# Fitting an antibody to antitoxin HigA-2

This site on the bacterial antitoxin HigA-2 mixes acidic and basic side chains across helices and loops. A binder that covers such groups displaces their water and must compensate with well-placed polar partners and a close fit. All structures and binding outcomes here are computed, not measured.

Target: MKKTTLRQIEELCLPPRREFAPAEIKRIRTANNLSQAVFARYLCVGASTVQQWEQGHKKPAGAASRLLDVIDRKGLQALT

Starting antibody Fv: VH: QVQLQESGPGLVKPSETLSLTCTVSGFSIKFSGWHWVRQAPGKGLEWLGVIYGNGDTDYNTPFTSRLTISVDTSKNQFSLKLSSVTAADTAVYYCAREISSYVDHWGQGTLVTVSS VL: EIVLTQSPDFQSVTPKEKVTITCRASQSVDINLHWYQQKPDQSPKLLIKHASTLESGIPSRFSGSGSGTDFTLTINSLEAEDAATYYCQQNATPPVTFGQGTKLEIK

Here is the predicted structure of the unmutated complex.
């Protein structure tokens, strides 16, 4: 912890976690020409989870929100 | 370089169909979102609709009965058809690419005048 | 539909001054808010993406801030070529909407 205090401060300055509307999630997926199943694999979630996000029944949380933000900002290739 | 270029007739008669094509070079139209936006003389930007890489479309509410956006992947083009036009449809029409939720490239725009 | 209201509609400004333009959304768009510049007889050009990220090739005098419903575009030292109309745009929830525009002119 203390040996990387400046790095810790820099990491804490990462963008705030983003909230995604169902339509945003769908656009990120469809703009990359992916099925829900393939998209789910990139995000390390179940296909039903992506379906529920796009229906508005669940919201992305934790790591999934960060990965969606990375894909949206930097493109899918940023995960590979 | 990604480039977008609108083409089509600059004059359309009232009640007829306005038809425009956007030719995309430097990027495959099978990915991203492909928008039509118009601007009436002296007015602001008005979103018409989008087609995504998977073929899904979304249209602005006032246009849902008159607007069709389509894609021809073999020509790397997408198109606009707006039926039953009136003078209110006179505008500069832009095609645009959405990447990562924002528009990063715009065509030069083409003026379409609706007049007898 | 999410209404974006810009302020002011019009501003006459002196070169080298700081200019602030606001955009207020009728409901949260989180950071899905983008800024475009349109010079006379030209296509719009992207300035700021995702509220605060400067597009490549845009001068550093431009900056953006905000999230949720309240957003600001700042020009930190206005130059003559910045005379243009500025639009905010959201793509969080369909339909895509634009603000009404803010026209800047040089005194």
């Amino acid at each position: 912890m203390k040996k990387t205090t400046l790095r810790q401060i820099e990491e804490l300055c990462l963008p705030p976690r983003r909230e995604f509307a169902p339509a945003e999630i769908k656009r990120i997926r469809t703009a990359n020409n992916l099925s829900q199943a393939v998209f789910a694999r990139y995000l390390c979630v179940g296909a039903s989870t992506v379906q529920q996000w796009e229906q508005g029944h669940k919201k992305p949380a934790g790591a999934a929100s960060r990965l969606l933000d990375v894909i949206d900002r930097k493109g899918l290739q940023a995960l590979t | 370089q990604v480039q977008l270029q609108e083409s089509g007739p600059g004059l359309v008669k009232p009640s007829e169909t306005l038809s425009l094509t956007c030719t995309v070079s430097g990027f495959s139209i099978k990915f991203s979102g492909w928008h039509w936006v118009r601007q009436a003389p002296g007015k602001g930007l008005e979103w018409l609709g989008v087609i995504y890489g998977n073929g899904d479309t979304d249209y602005n509410t006032p246009f849902t009965s008159r607007l069709t956006i389509s894609v021809d992947t073999s020509k790397n083009q997408f198109s606009l058809k707006l039926s039953s036009v009136t003078a209110a449809d006179t505008a500069v029409y832009y095609c645009a690419r959405e990447i990562s939720s924002y528009v990063d490239h715009w065509g030069q725009g083409t003026l379409v005048t609706v007049s007898s | 539909e999410i209404v974006l209201t810009q302020s002011p509609d019009f501003q006459s400004v002196t070169p080298k001054e700081k200019v602030t333009i606001t955009c207020r959304a009728s409901q949260s768009v989180d950071i899905n808010l983008h800024w475009y510049q349109q010079k006379p007889d030209q296509s719009p050009k992207l300035l700021i993406k995702h509220a605060s990220t400067l597009e490549s090739g845009i001068p550093s005098r431009f900056s953006g801030s905000g999230s949720g419903t309240d957003f600001t575009l700042t020009i930190n030292s206005l130059e003559a070529e910045d005379a243009a109309t500025y639009y905010c745009q959201q793509n969080a929830t369909p339909p895509v909407t634009f603000g009404q525009g803010t026209k800047l002119e040089i005194k």

Numbering is sequential along each chain. Antibody residues are marked VH or VL, and unmarked residues belong to the target. Each trial makes one replacement in the template, the best design so far.

## Trial 1

How does N to L at position 91 of VL affect binding? It is predicted to underperform the template. The asparagine lies against R27 and hydrogen-bonds to it through both backbone and side chain. Leucine cannot make the side-chain bond, which may matter here, but the variant has no reliable pose to check.

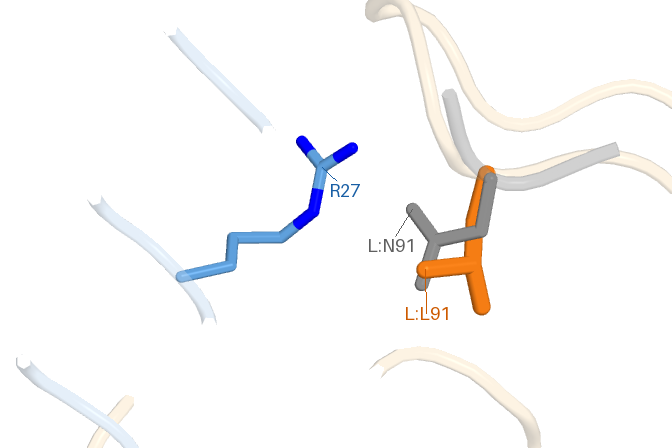
VL N91 (gray, old) is replaced by L (orange, new) near target R27 (blue). Here and below, any dashes link polar atoms that lie close in one sampled model; the description keeps to bonds found in a majority of the models.

## Trial 2

Does A to N at position 92 of VL make a stronger or weaker binder? A far weaker one, by prediction. Alanine rests against E24. The asparagine variant cannot be placed with confidence, so contacts do not explain the loss.

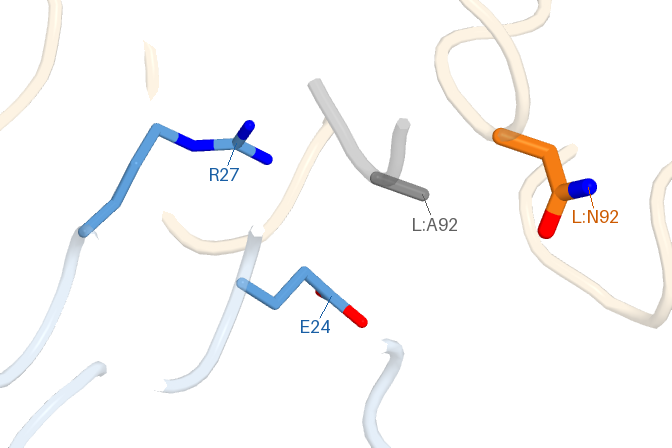
A to N at VL position 92, with target E24 and R27.

## Trial 3

Is N to Q at position 32 of VL worth making? Probably not; predicted binding falls sharply. Asparagine touches E24 and hydrogen-bonds to it. Glutamine's extra methylene may push the same amide out of register, although its placement is uncertain.

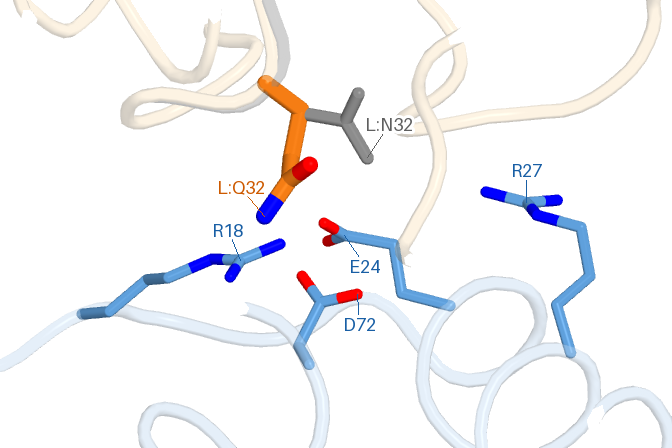
N to Q at VL position 32, overlaid on the template pose near target E24 and R27.

## Trial 4

What does S to K at position 100 of VH do? It is expected to bind far less well than the template. Serine sits against D72 and hydrogen-bonds to its backbone. Lysine yields no dependable pose. Its charge complements D72, but it may be too long for this spot.

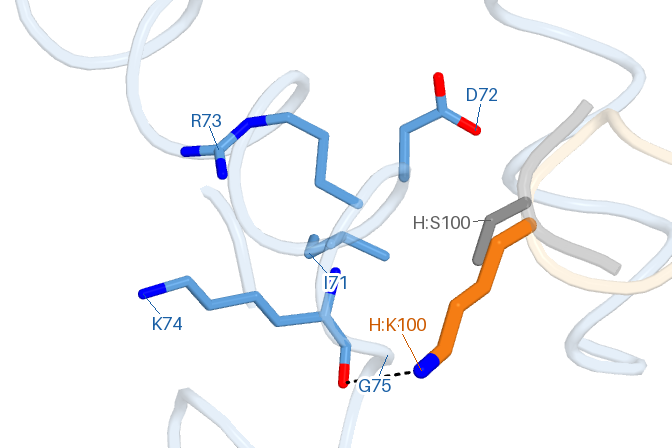
S to K at VH position 100, with target I71, D72 and R73.

## Trial 5

Is binding stronger or weaker with N to H at position 32 of VL? Much weaker, the prediction says. No trustworthy pose emerges, but a rigid ring may be unable to reproduce asparagine's compact, hydrogen-bonded fit against E24.

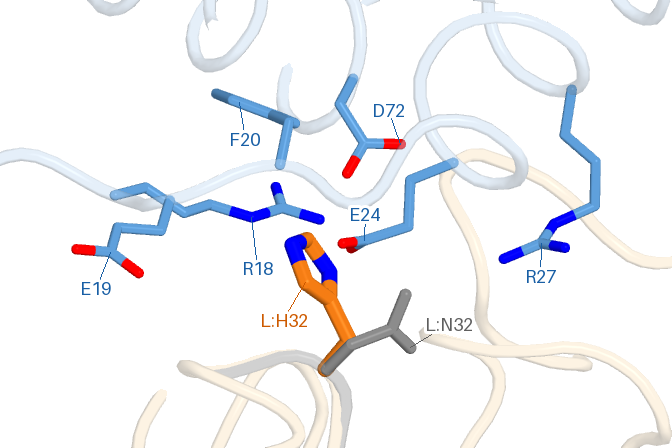
N to H at VL position 32, overlaid on the template pose near target R18, E24 and R27.

## Trial 6

Would N to G at position 91 of VL pay off? Probably not; a large drop in binding is predicted. Glycine removes the side chain that packs and hydrogen-bonds with R27, and it allows more backbone motion. Either could contribute, though the variant's pose is unresolved.

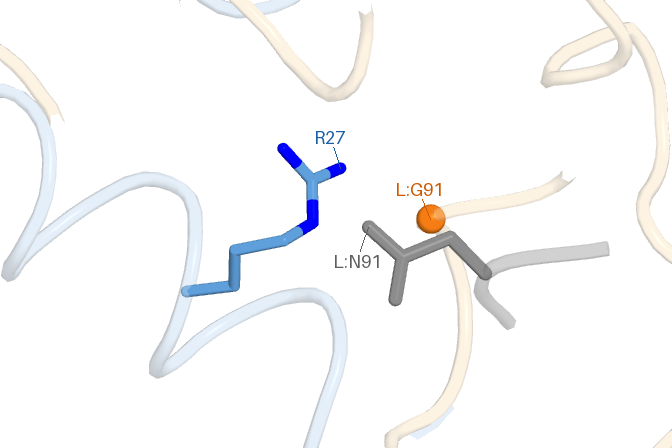
N to G at VL position 91, with target R27.

## Trial 7

How does I to D at position 31 of VL compare with the template? Its predicted binding is far worse. Isoleucine leans on R18, while the aspartate variant has no clear pose. Nonpolar contact with this arginine may be worth more than an opposite charge.

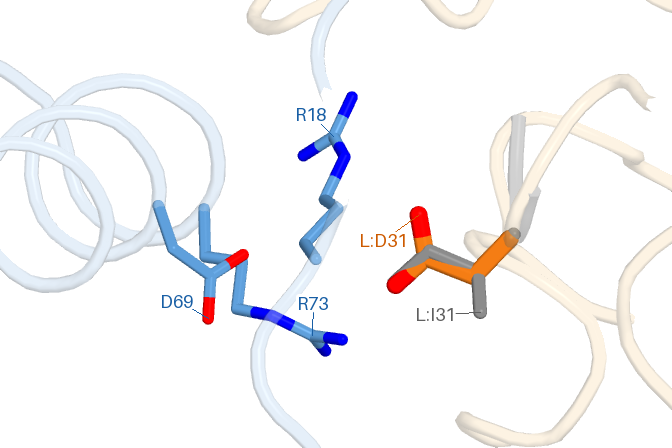
I to D at VL position 31, overlaid on the template pose near target R18, D69 and R73.

## Trial 8

Does N to V at position 91 of VL strengthen or weaken binding? It weakens predicted binding greatly. Valine lacks the amide that bonds to R27, and it branches close to the backbone, perhaps a poor shape for lying along that arginine. No reliable pose confirms this.

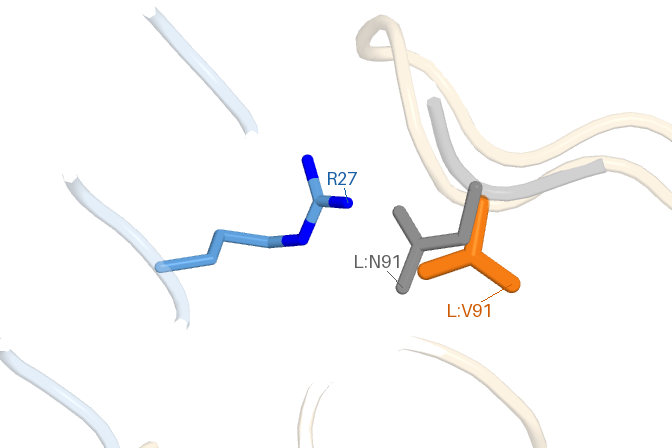
N to V at VL position 91, with target R27.

## Trial 9

Is D to Y at position 30 of VL worthwhile? Probably, yes. A gain in binding is predicted, and this variant becomes the template. Aspartate contacts R18 and E19 and hydrogen-bonds to the E19 backbone, whereas tyrosine rests on E19 and A21. Removing a negative charge beside E19 and adding a broad ring plausibly outweigh the lost bond.

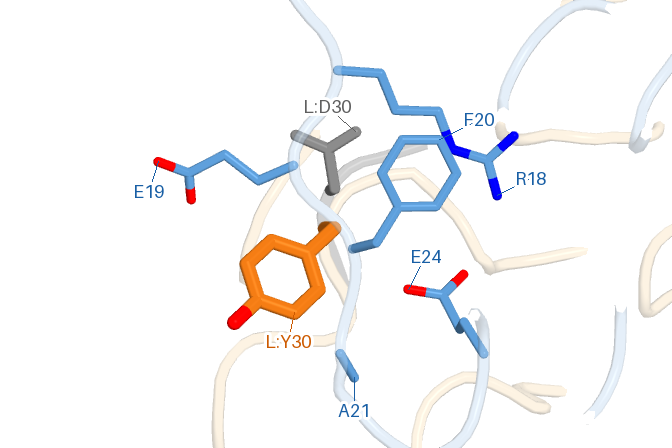
D to Y at VL position 30, with target R18, E19 and A21.

## Trial 10

How does E to Q at position 98 of VH fare? It is predicted to outperform the template and is carried forward. Glutamate forms a salt bridge with R27, while glutamine only grazes R27 and A31. Elsewhere, VH S101 and VL H50 gain hydrogen bonds to D72. VL H50 loses its bond to R73, VH F31 its contact with target N32, and VH N54 its contact with T30. Better bonding around D72 may more than repay these losses and the missing salt bridge.

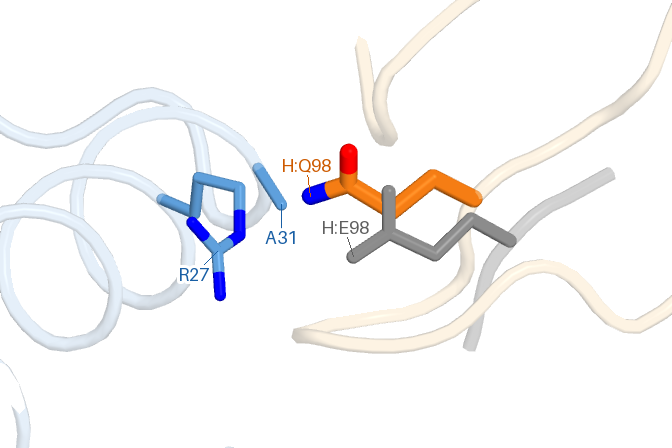
E to Q at VH position 98, with target R27 and A31.

## Trial 11

Does S to T at position 100 of VH give a stronger or weaker binder? A stronger one, as modelled, so the template takes it on. The serine now touches D72 and hydrogen-bonds to its side chain. Threonine keeps both contacts and adds a bond to the D72 backbone, perhaps because its methyl group helps orient the hydroxyl.

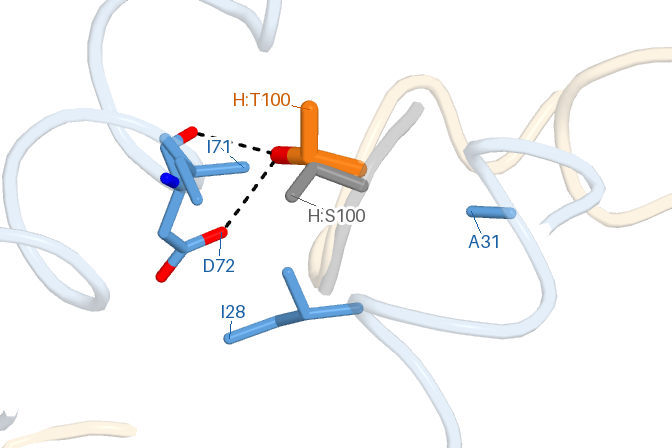
S to T at VH position 100, with target I28, A31, I71 and D72.

## Trial 12

Is H to Q at position 50 of VL worth adopting? Probably not; binding is predicted to fall steeply. Histidine hydrogen-bonds to D72 and lies against R73. Glutamine keeps the bond but loses the R73 contact, suggesting that the ring's flat surface matters too.

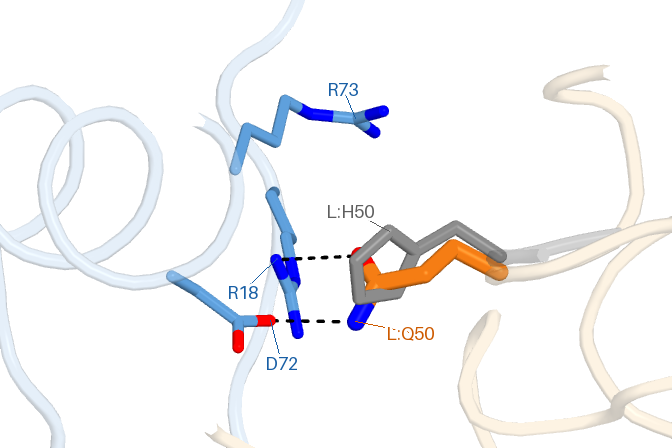
H to Q at VL position 50, with target R18, D72 and R73.

## Trial 13

What effect does N to W at position 32 of VL have? It is predicted to fall far short of the template, where asparagine fits against E24. Tryptophan cannot be positioned reliably. Together with glutamine and histidine, it suggests there is little room for larger side chains.

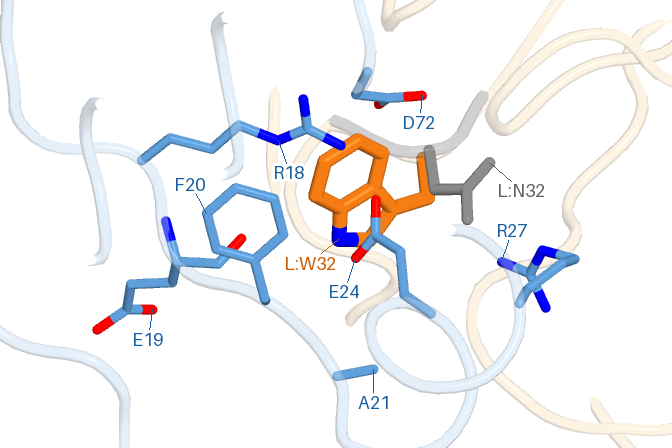
N to W at VL position 32, overlaid on the template pose near target F20, E24 and R27.

## Trial 14

Is the binder stronger or weaker with H to D at position 50 of VL? Far weaker, according to the computation. Histidine's bond to D72 and contact with R73 both disappear. A carboxylate now sits close to D72, and the two negative charges probably repel.

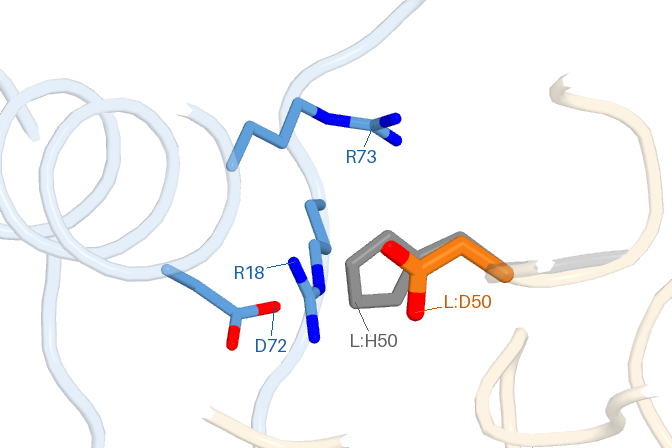
H to D at VL position 50, with target R18, D72 and R73.

## Trial 15

Would A to Y at position 92 of VL help? Not for binding; essentially no change is expected, so alanine stays. In this template, alanine only brushes A21, A23, E24 and R27. Tyrosine packs against A21 and E24 and hydrogen-bonds to the E19 backbone. VL Y30 gains contact with R18 and a bond to E19 but leaves A21, while VH S101 loses both its bonds to D72. The gains and losses appear to cancel.

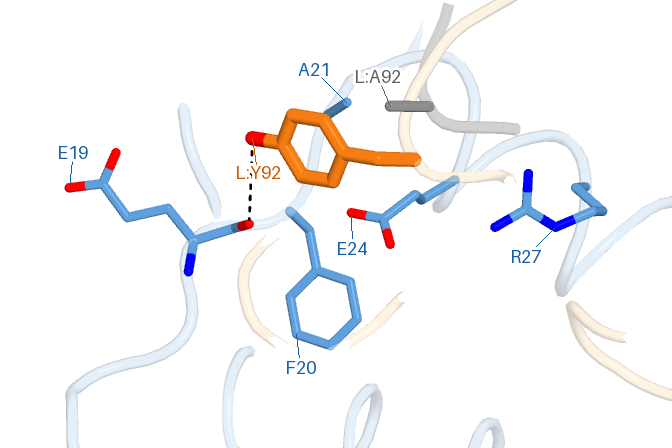
A to Y at VL position 92, with target E19, A21 and E24.

## Trial 16

How does N to L at position 91 of VL affect the current template? It is predicted to improve binding and is kept. Leucine gives up the side-chain hydrogen bond to R27 but retains the backbone bond and the packing. VH Y52 gains a hydrogen bond to R27, VL Y30 contacts F20, and VL H50 packs against D72.

The same replacement lowers predicted binding in trial 1, so its value depends on the intervening replacements. The change at VH position 98, also beside R27, is a plausible cause, but no variant isolates it.

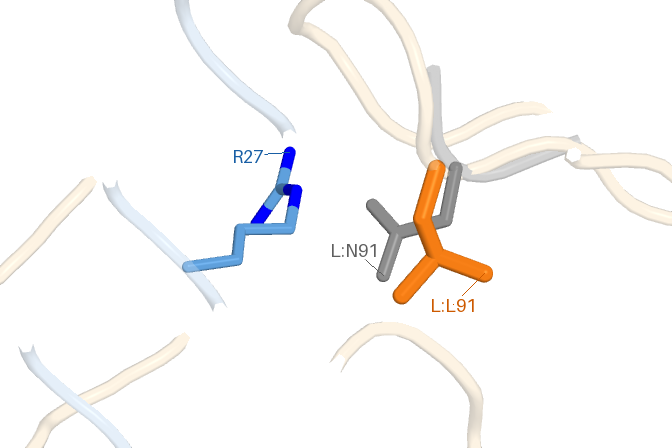
N to L at VL position 91, with target R27.

## Trial 17

Does N to T at position 32 of VL tighten or loosen binding? It loosens predicted binding, so asparagine stays. Both residues touch E24 and hydrogen-bond to it, so these contacts do not explain the difference. VL H50 loses its packing against D72, which may contribute.

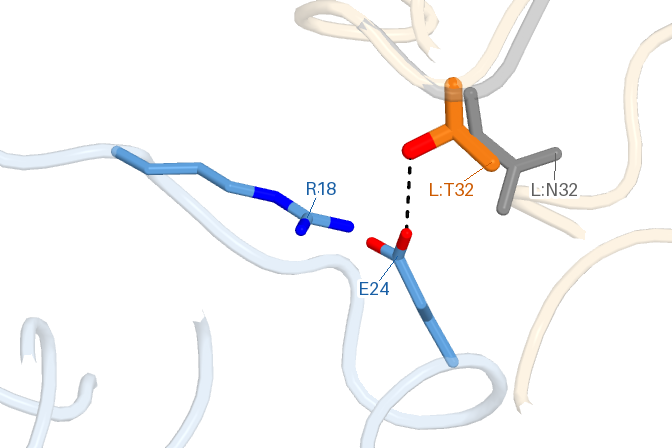
N to T at VL position 32, with target R18 and E24.

## Which design comes out best?

The best design combines VL Y30, VL L91, VH Q98 and VH T100, and is predicted to bind far better than the start, with a confidently modelled interface.

Its sequence: VH: QVQLQESGPGLVKPSETLSLTCTVSGFSIKFSGWHWVRQAPGKGLEWLGVIYGNGDTDYNTPFTSRLTISVDTSKNQFSLKLSSVTAADTAVYYCARQITSYVDHWGQGTLVTVSS VL: EIVLTQSPDFQSVTPKEKVTITCRASQSVYINLHWYQQKPDQSPKLLIKHASTLESGIPSRFSGSGSGTDFTLTINSLEAEDAATYYCQQLATPPVTFGQGTKLEIK

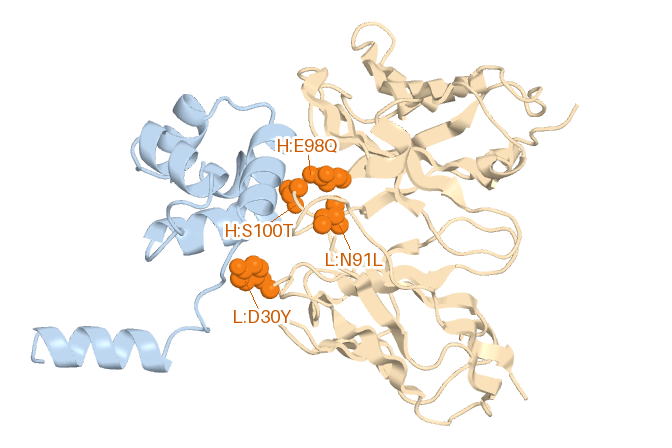
The final complex, with the target pale blue, the binder pale orange and side chains that differ from the start as orange spheres.

## What does this target want from a binder?

Around D72, the predictions favor small hydroxyl side chains, VH T100 and VH S101, along with VL H50, whose ring also meets R73. At R27, they favor neutral packing from VH Q98 and a hydrogen bond from VH Y52, with VL L91 helping only in the later template. E24 is best served by the short amide of VL N32.

The target loop from R18 to A21 suits nonpolar and aromatic surfaces, supplied by VL I31 and VL Y30. Backbone hydrogen bonds from VH K30 to N33 and from VH S32 to A31 add further support, though no trial tests those positions.

The predictions argue against aspartate at VL positions 30, 31 and 50, glutamine at VL 50, larger side chains at VL 32, glycine or valine at VL 91, asparagine at VL 92 and lysine at VH 100. Charged as this site is, they favor close-fitting neutral groups over simple pairing of opposite charges.